A methionine sits on a loop at one edge of this binding site, beside a stretch of β-sheet covered in leucine, valine and phenylalanine. The target is a type II toxin-antitoxin system RelE/ParE family toxin from Gluconobacter, and the starting design is a 63-residue minibinder that meets it with two helices and some loop residues.

Target sequence: MSKLQTVVELPEFIKRVRALMSDDDRMALINMLAAMPDAGISLGGGLRKVRFSREGGGKRGGYRTLYVFGGRQMPLFLLTVFAKNYK

Starting binder: DEEYSEEDQKKIKKIAKEFMKVPEDFFKNNPDLLDKISEDDMDDETLKKLNKLTKQLTYIFEN

Predicted starting complex, target first:
């Protein structure tokens, strides 16, 4: 059965995303991961990190999101989000 | 600039495996919830465990 990955936002992610991203950017990130849950770089144990920039001409980059994906037998968990650093 | 020490890589993998066990056990016993679960649908004890592990990971990634 083809369906989108269920996504759950954890409290740390909710707090940080409200401070960092517009609702449109937040929804674009969620929709991207629901459609492509393996888009990020694997850090082991199901943990992944993905870079996200919604505006096509992002000059300084975007955001990094930590999430856990272990398959369709459980939700994808959004753990936290960081603004891009220059290092 | 996103390189982590071997010690940090081991910590990250260990914490991630501990994290994964929590929802694996929950959804083995509640398979019907997979399609509609949100943060609000999990009990406070489970959310505290996941949030504690999240903060440990966050600390490593923020230095």
């Amino acid at each position: 059965m083809s369906k989108l990955q269920t996504v759950v936002e954890l409290p740390e992610f909710i707090k940080r995303v409200r401070a960092l991203m517009s609702d449109d950017d937040r929804m674009a990130l969620i929709n991207m991961l629901a459609a492509m849950p393996d888009a990020g770089i694997s850090l082991g144990g199901g943990l992944r990190k993905v870079r996200f920039s919604r505006e096509g001409g992002g000059k300084r980059g975007g955001y990094r999101t930590l999430y856990v994906f272990g398959g369709r037998q459980m939700p994808l968990f959004l753990l936290t989000v960081f603004a891009k650093n220059y290092k | 600039d996103e390189e982590y020490s071997e010690e940090d890589q081991k910590k990250i993998k260990k914490i991630a495996k501990e994290f994964m066990k929590v929802p694996e056990d929950f959804f083995k016993n509640n398979p019907d919830l997979l399609d509609k679960i949100s943060e609000d649908d999990m009990d406070d004890e489970t959310l505290k465990k996941l949030n504690k592990l999240t903060k440990q990971l966050t600390y490593i990634f923020e230095n």

All structures and outcomes here are computed rather than measured, with each edit's effect inferred from a predicted interface. Each variant is built on the best design so far, the incumbent, and edited residues always belong to the binder.

Thr54 to Val versus the starting design: a large predicted binding advantage to the start. Thr54, on the second helix, rests against the target's Glu12 and Leu79. Valine is similar in size but lacks the hydroxyl, which might matter beside a glutamate. The variant cannot be placed reliably on the target, though, so contacts offer no explanation.

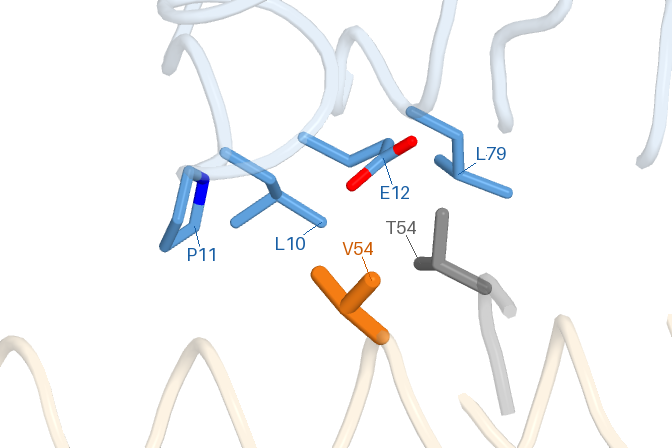
Thr54 to Val, overlaid on the earlier pose, with the old side chain gray, the new one orange and target Leu10, Pro11, Glu12 and Leu79 blue. The close-ups each come from a single predicted structure, whose polar contacts are dashed; the discussion ignores those that don't recur across predictions.

The variant combining Ala16 to Gly, Ile37 to Asn and Glu39 to Thr should bind more tightly than the incumbent. All three positions loosen their hold on the target: 16 on Gly45 and Leu47, and loop positions 37 and 39 on Pro75 and Pro11, respectively. Meanwhile, binder Ile12 reaches target Leu43 and binder Phe27 reaches target Phe77. Removing a methyl may let the first helix settle differently, but no edit can be credited alone. All three carry forward.

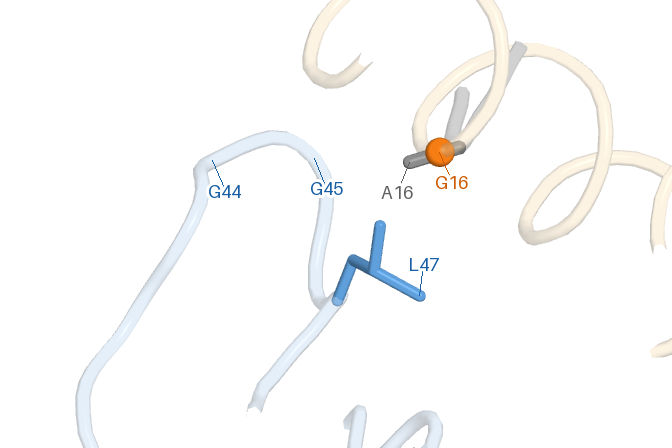
Ala16 to Gly beside target Gly44, Gly45 and Leu47.

Following Lys17 to Asn, the complex shows essentially unchanged predicted binding. Either residue only grazes target Gly45 from the first helix, suggesting that the charge contributes little. Lysine stays.

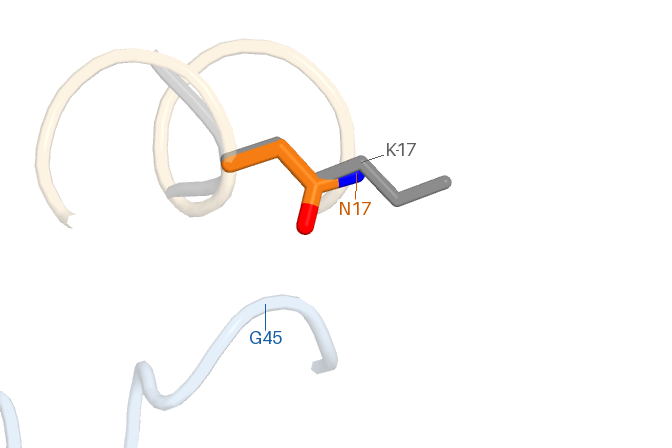
Lys17 to Asn near target Gly45.

For Leu50 to Ser, the computed outcome is strongly negative for binding. Leucine on the second helix lies against target Leu10, which the small, polar serine hardly reaches, and binder Met42 also loses target Phe77. A new hydrogen bond from binder Thr58 to target Thr80 apparently cannot make up for the lost hydrophobic packing. Leucine stays.

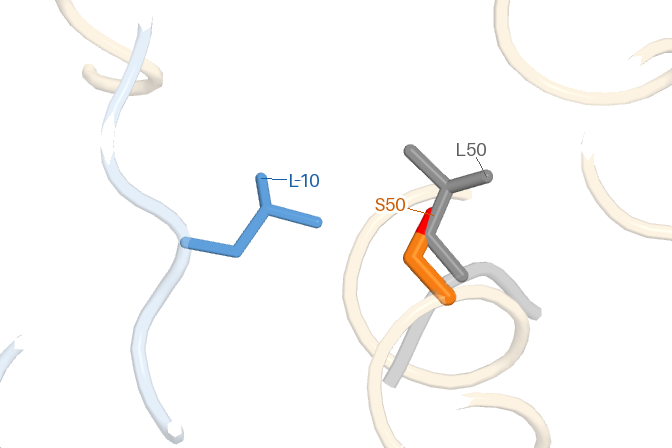
Leu50 to Ser opposite target Leu10.

Ile60 to Val versus the incumbent: a tie in predicted binding. Isoleucine, late in the second helix, just brushes target Lys87, and valine has no lasting target contact. There seems little to lose here, and the incumbent stands.

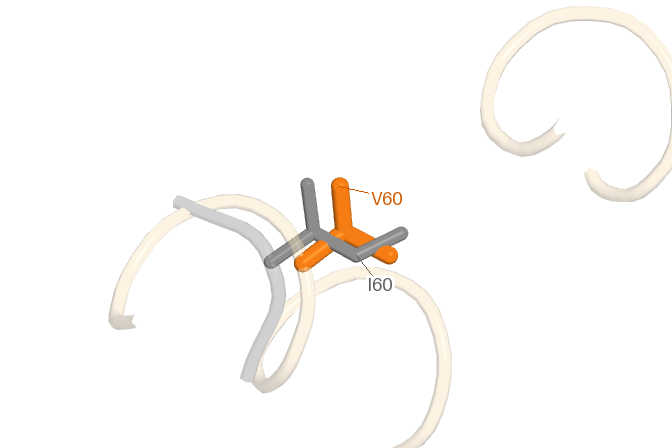
Ile60 to Val, with no target residue close enough to draw.

The Met20 to Leu variant should bind about as well as the incumbent. From the first helix, methionine spans target Gly46, Val68, Gly70 and Met74. The shorter, branched leucine keeps Val68 and Met74, which may be the part of the patch that matters most. The edit is not kept.

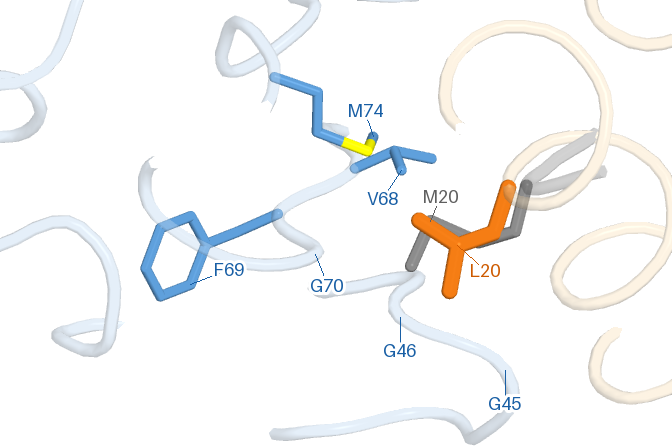
Met20 to Leu among target Gly46, Val68, Gly70 and Met74.

Following Asn51 to Leu, Thr54 to Val and Thr58 to Ile, modelled binding is about the same. Along the second helix, position 51 still meets target Pro11, and 54 still meets target Glu12 and Leu79. Ile58 presses on target Glu12 and Thr80, which threonine only skims, while binder Phe27 and Met42 lose target Phe77. The incumbent stays, but Val54, so costly on its own in the starting design, appears tolerable in this context.

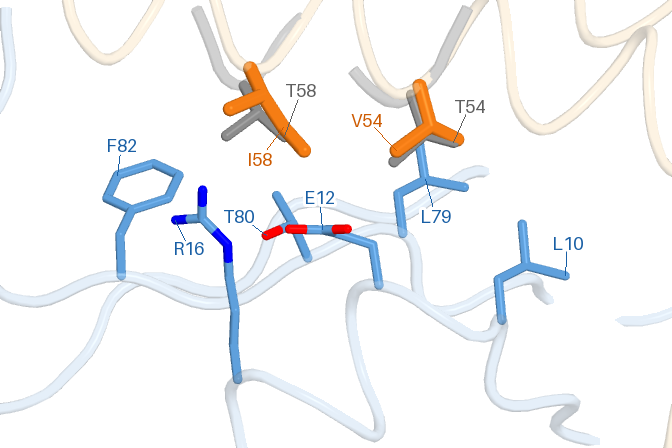
Thr54 to Val and Thr58 to Ile facing target Glu12, Arg16, Leu79, Thr80 and Phe82.

Leu50 to Phe comes out negative for computed binding. The ring keeps target Leu10 and adds target Phe77, so the contacts alone do not explain the drop. With serine far worse and phenylalanine worse, this spot probably suits a hydrophobic side chain of leucine's size and shape. Leucine remains.

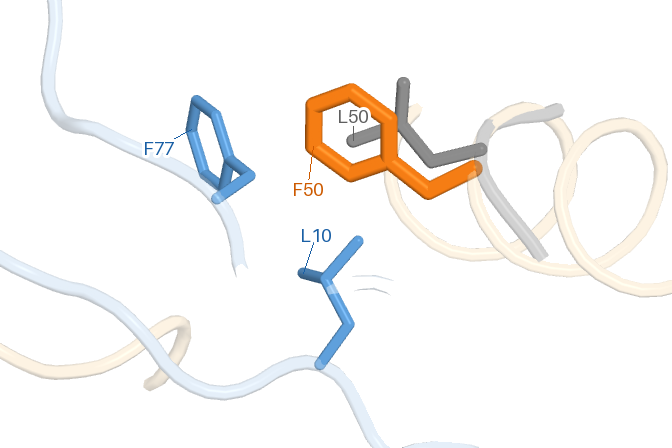
Leu50 to Phe with target Leu10 and Phe77.

Lys17 to Glu, Leu34 to Phe and Asn63 to Met versus the incumbent: the predicted binding advantage goes to the incumbent. Position 17 still grazes target Gly45, and the binder's terminal residue 63 loses a faint contact with target Lys87. In the loop, Phe34 stays against target Gln73 and Met74 but lacks Leu34's backbone hydrogen bond to target Thr6. That is a plausible cause, though this variant cannot isolate it.

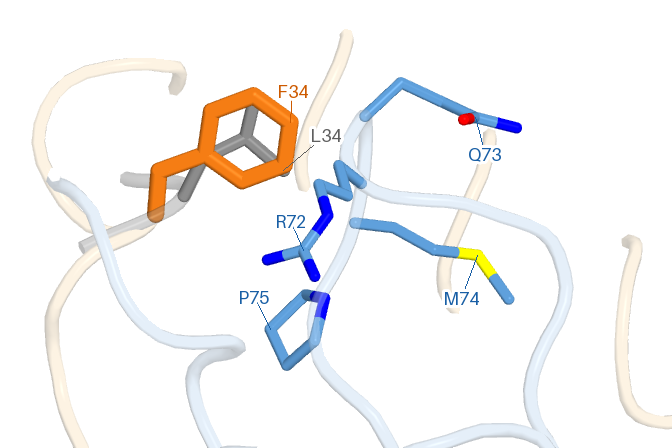
Leu34 to Phe beside target Arg72, Gln73, Met74 and Pro75.

The variant with Ile12 to Leu, Lys13 to Tyr and Ile60 to Met is expected to bind as well as the incumbent. On the first helix, position 12 trades target Leu43 for Leu47, and Tyr13 covers target Gly45 as well as Gly44. Met60 loses the light touch on target Lys87, and binder Phe27 slips off target Phe77. Gains and losses may cancel, and nothing carries forward.

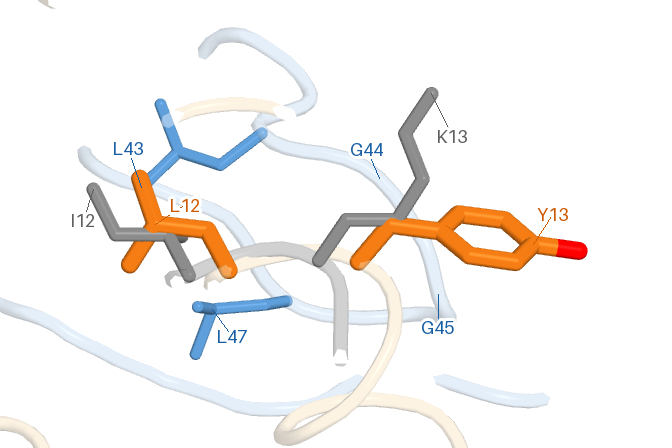
Lys13 to Tyr and Ile12 to Leu along target Leu43, Gly44, Gly45 and Leu47.

Following Leu34 to Phe alone, the complex shows impaired predicted binding. The ring adds target Arg72 to the contacts with Gln73 and Met74, yet the hydrogen bond to target Thr6 disappears again. This edit is therefore enough to do harm, perhaps because a bulkier side chain shifts the loop's backbone. Leucine stays.

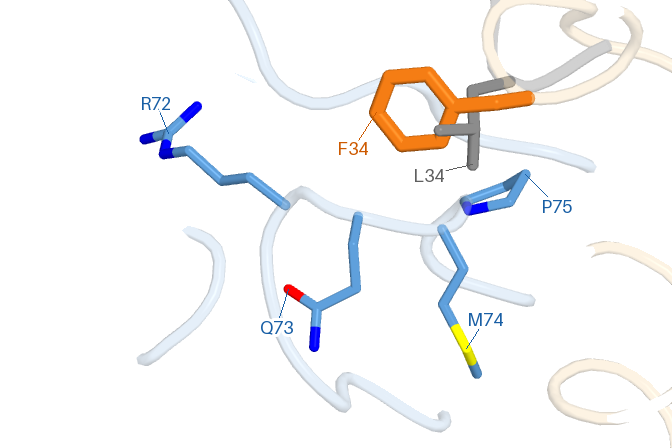
Leu34 to Phe against target Arg72, Gln73, Met74 and Pro75.

For Lys36 to Leu, Asn37 to Phe and Thr54 to Met, the computed outcome is strongly negative for binding. Two polar loop residues that skim target Thr6 and Val8 turn hydrophobic, and a longer side chain replaces the threonine beside target Glu12 and Leu79. No dependable bound arrangement emerges, so the blame cannot be divided. All three are dropped.

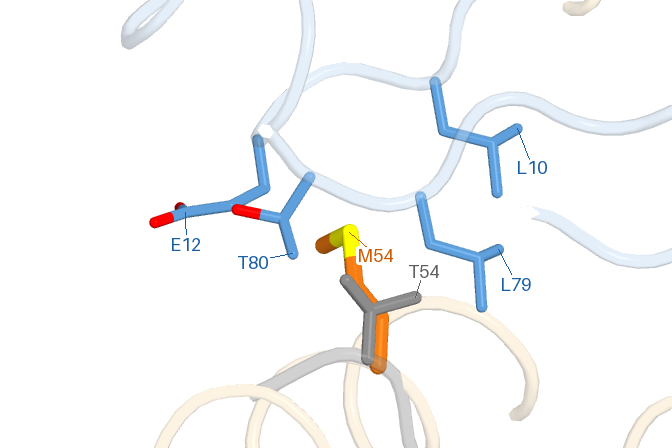
Thr54 to Met with target Leu10, Glu12, Leu79 and Thr80.

Pro23 to Ala versus the incumbent: advantage to the variant in predicted binding. Alanine keeps target Met74 and gives up target Phe77, while neighboring binder Glu24 gains a hydrogen bond to target Gln73. Proline lacks the backbone NH that helices use for hydrogen bonding, so alanine may let the first helix take a more suitable shape. Ala23 carries forward.

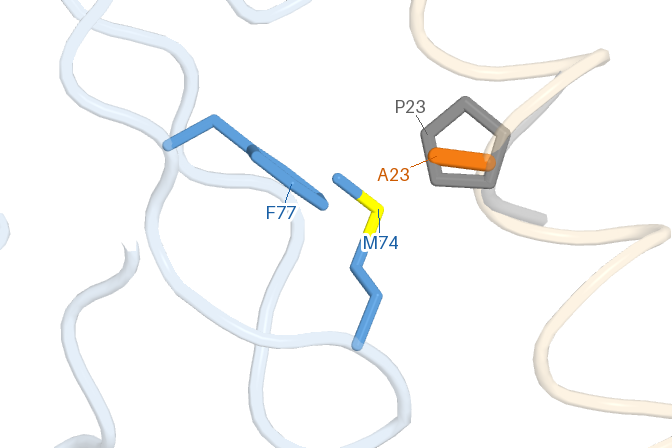
Pro23 to Ala near target Met74 and Phe77.

The variant with Met20 to Arg, Thr54 to Val and Thr58 to Ile should bind more tightly than the incumbent. Arg20 loses target Gly46 but keeps Val68, Gly70 and Met74, plausibly through its long hydrocarbon stem. Val54 retains target Glu12 and Leu79, and position 58 moves from target Phe82 to Glu12, Arg16 and Thr80, whose carbon atoms can pack against isoleucine. Binder Phe19 and Glu24 also gain target Met74. The three edits share the credit and all join the incumbent.

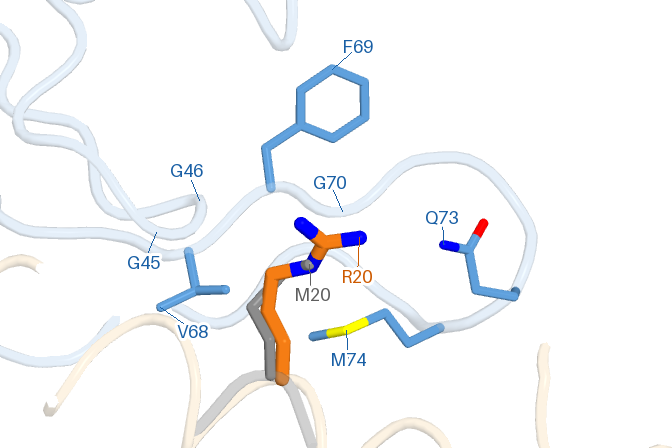
Met20 to Arg among target Val68, Gly70, Gln73 and Met74.

Following Glu2 to Asp, Gly16 to Ala and Ala23 to Val, modelled binding is impaired. Position 2, near the binder's N-terminus, has no persistent target contact either way. Ala16 sits more firmly on target Gly45 and Val23 adds target Phe77, but binder Phe19 and Arg20 both lose target Met74. Extra bulk may nudge the first helix out of place, though the edits are not separated. None is kept.

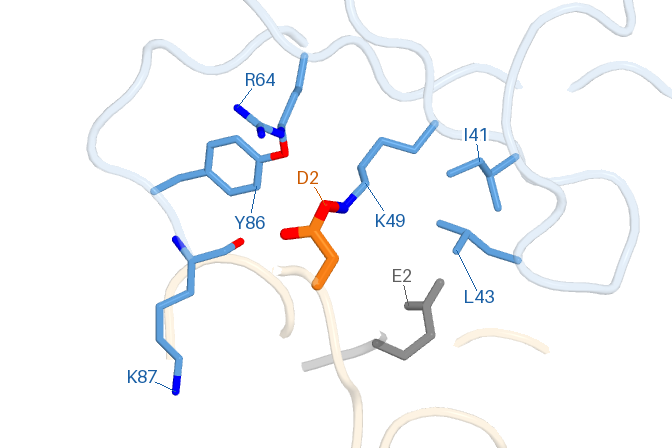
Glu2 to Asp with target Lys49, Arg64, Tyr86 and Lys87.

Arg20 to Met, Asp35 to Gly and Ile58 to Thr together come out negative for computed binding. Positions 20 and 58 return to their earlier contacts, and loop position 35 still only brushes target Thr6. Binder Phe19 loses target Met74, and binder Glu24 loses its hydrogen bond to target Gln73. The result fits the idea that Val54 benefits from Ile58, but losing arginine or adding a flexible glycine could also explain it. The incumbent holds.

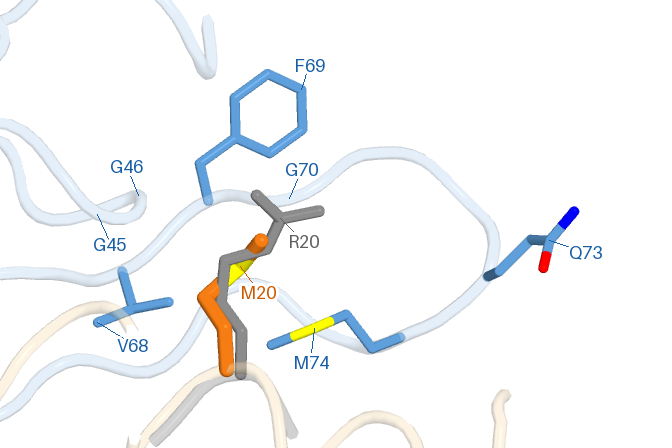
Arg20 to Met among target Gly46, Val68, Gly70 and Met74.

Lys17 to Glu, Met42 to Tyr and Lys52 to Asp versus the incumbent: a predicted tie for binding. In the loop, Tyr42 leans on target Phe77, which methionine now hardly reaches, and binder Asp35 gains a salt bridge to target Lys3. However, position 17 loses the backbone hydrogen bond it now makes with target Gly45, and binder Arg20 leaves target Val68. Position 52 stays off the interface. The changes may offset each other, and none is adopted.

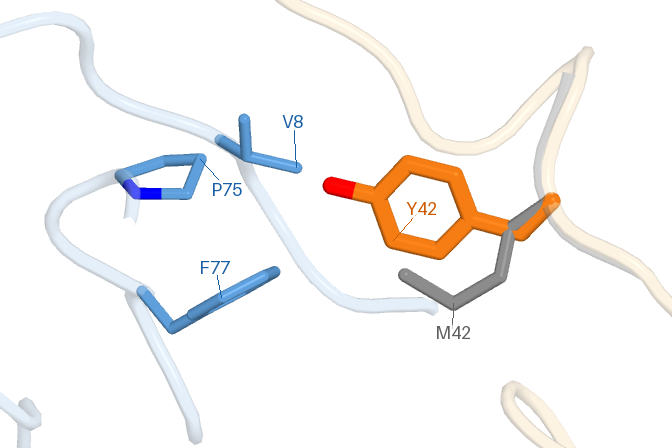
Met42 to Tyr near target Val8, Pro75 and Phe77.

The Lys17 to Ser variant should bind about as well as the incumbent. The hydrogen bond to target Gly45 runs from backbone to backbone, and it survives the shorter, uncharged side chain. Lysine stays.

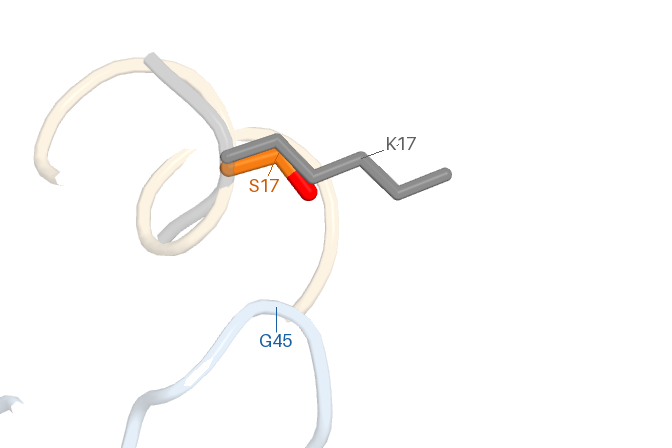
Lys17 to Ser beside target Gly45.

The best design overall carries Ala16 to Gly, Met20 to Arg, Pro23 to Ala, Ile37 to Asn, Glu39 to Thr, Thr54 to Val and Thr58 to Ile. It is predicted to bind far better than the start, with a confidently modelled interface.

Final binder: DEEYSEEDQKKIKKIGKEFRKVAEDFFKNNPDLLDKNSTDDMDDETLKKLNKLVKQLIYIFEN

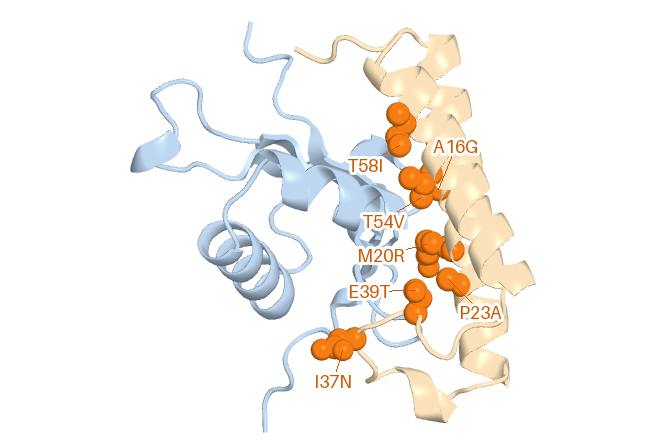
The final complex, with the target pale blue, the binder pale orange and side chains that differ from the start as orange spheres.

For this target, the predictions favor hydrophobic cover over its sheet and the Met74 loop. Binder Phe19 lies across target Leu10, Val68, Met74, Phe77 and Leu79, with binder Phe27, Leu57 and Phe61 extending the cover. At the edges, binder Tyr4 hydrogen-bonds to target Lys49, Glu24 does so to target Gln73, and Glu62 forms a salt bridge with target Arg16. These positions are never edited, so their importance rests on modelled contacts alone.

Among the edited positions, the predictions favor leucine at 34 and 50, alanine over proline at 23, and a side chain at 20 with enough hydrocarbon to reach target Val68 and Met74. Gly16, Asn37 and Thr39 are supported only as a group, as are Arg20, Val54 and Ile58. Positions 17 and 60 appear tolerant. The predictions argue against phenylalanine at 34, serine or phenylalanine at 50 and, more tentatively, extra bulk at 16 and 23 or Val54 without Ile58.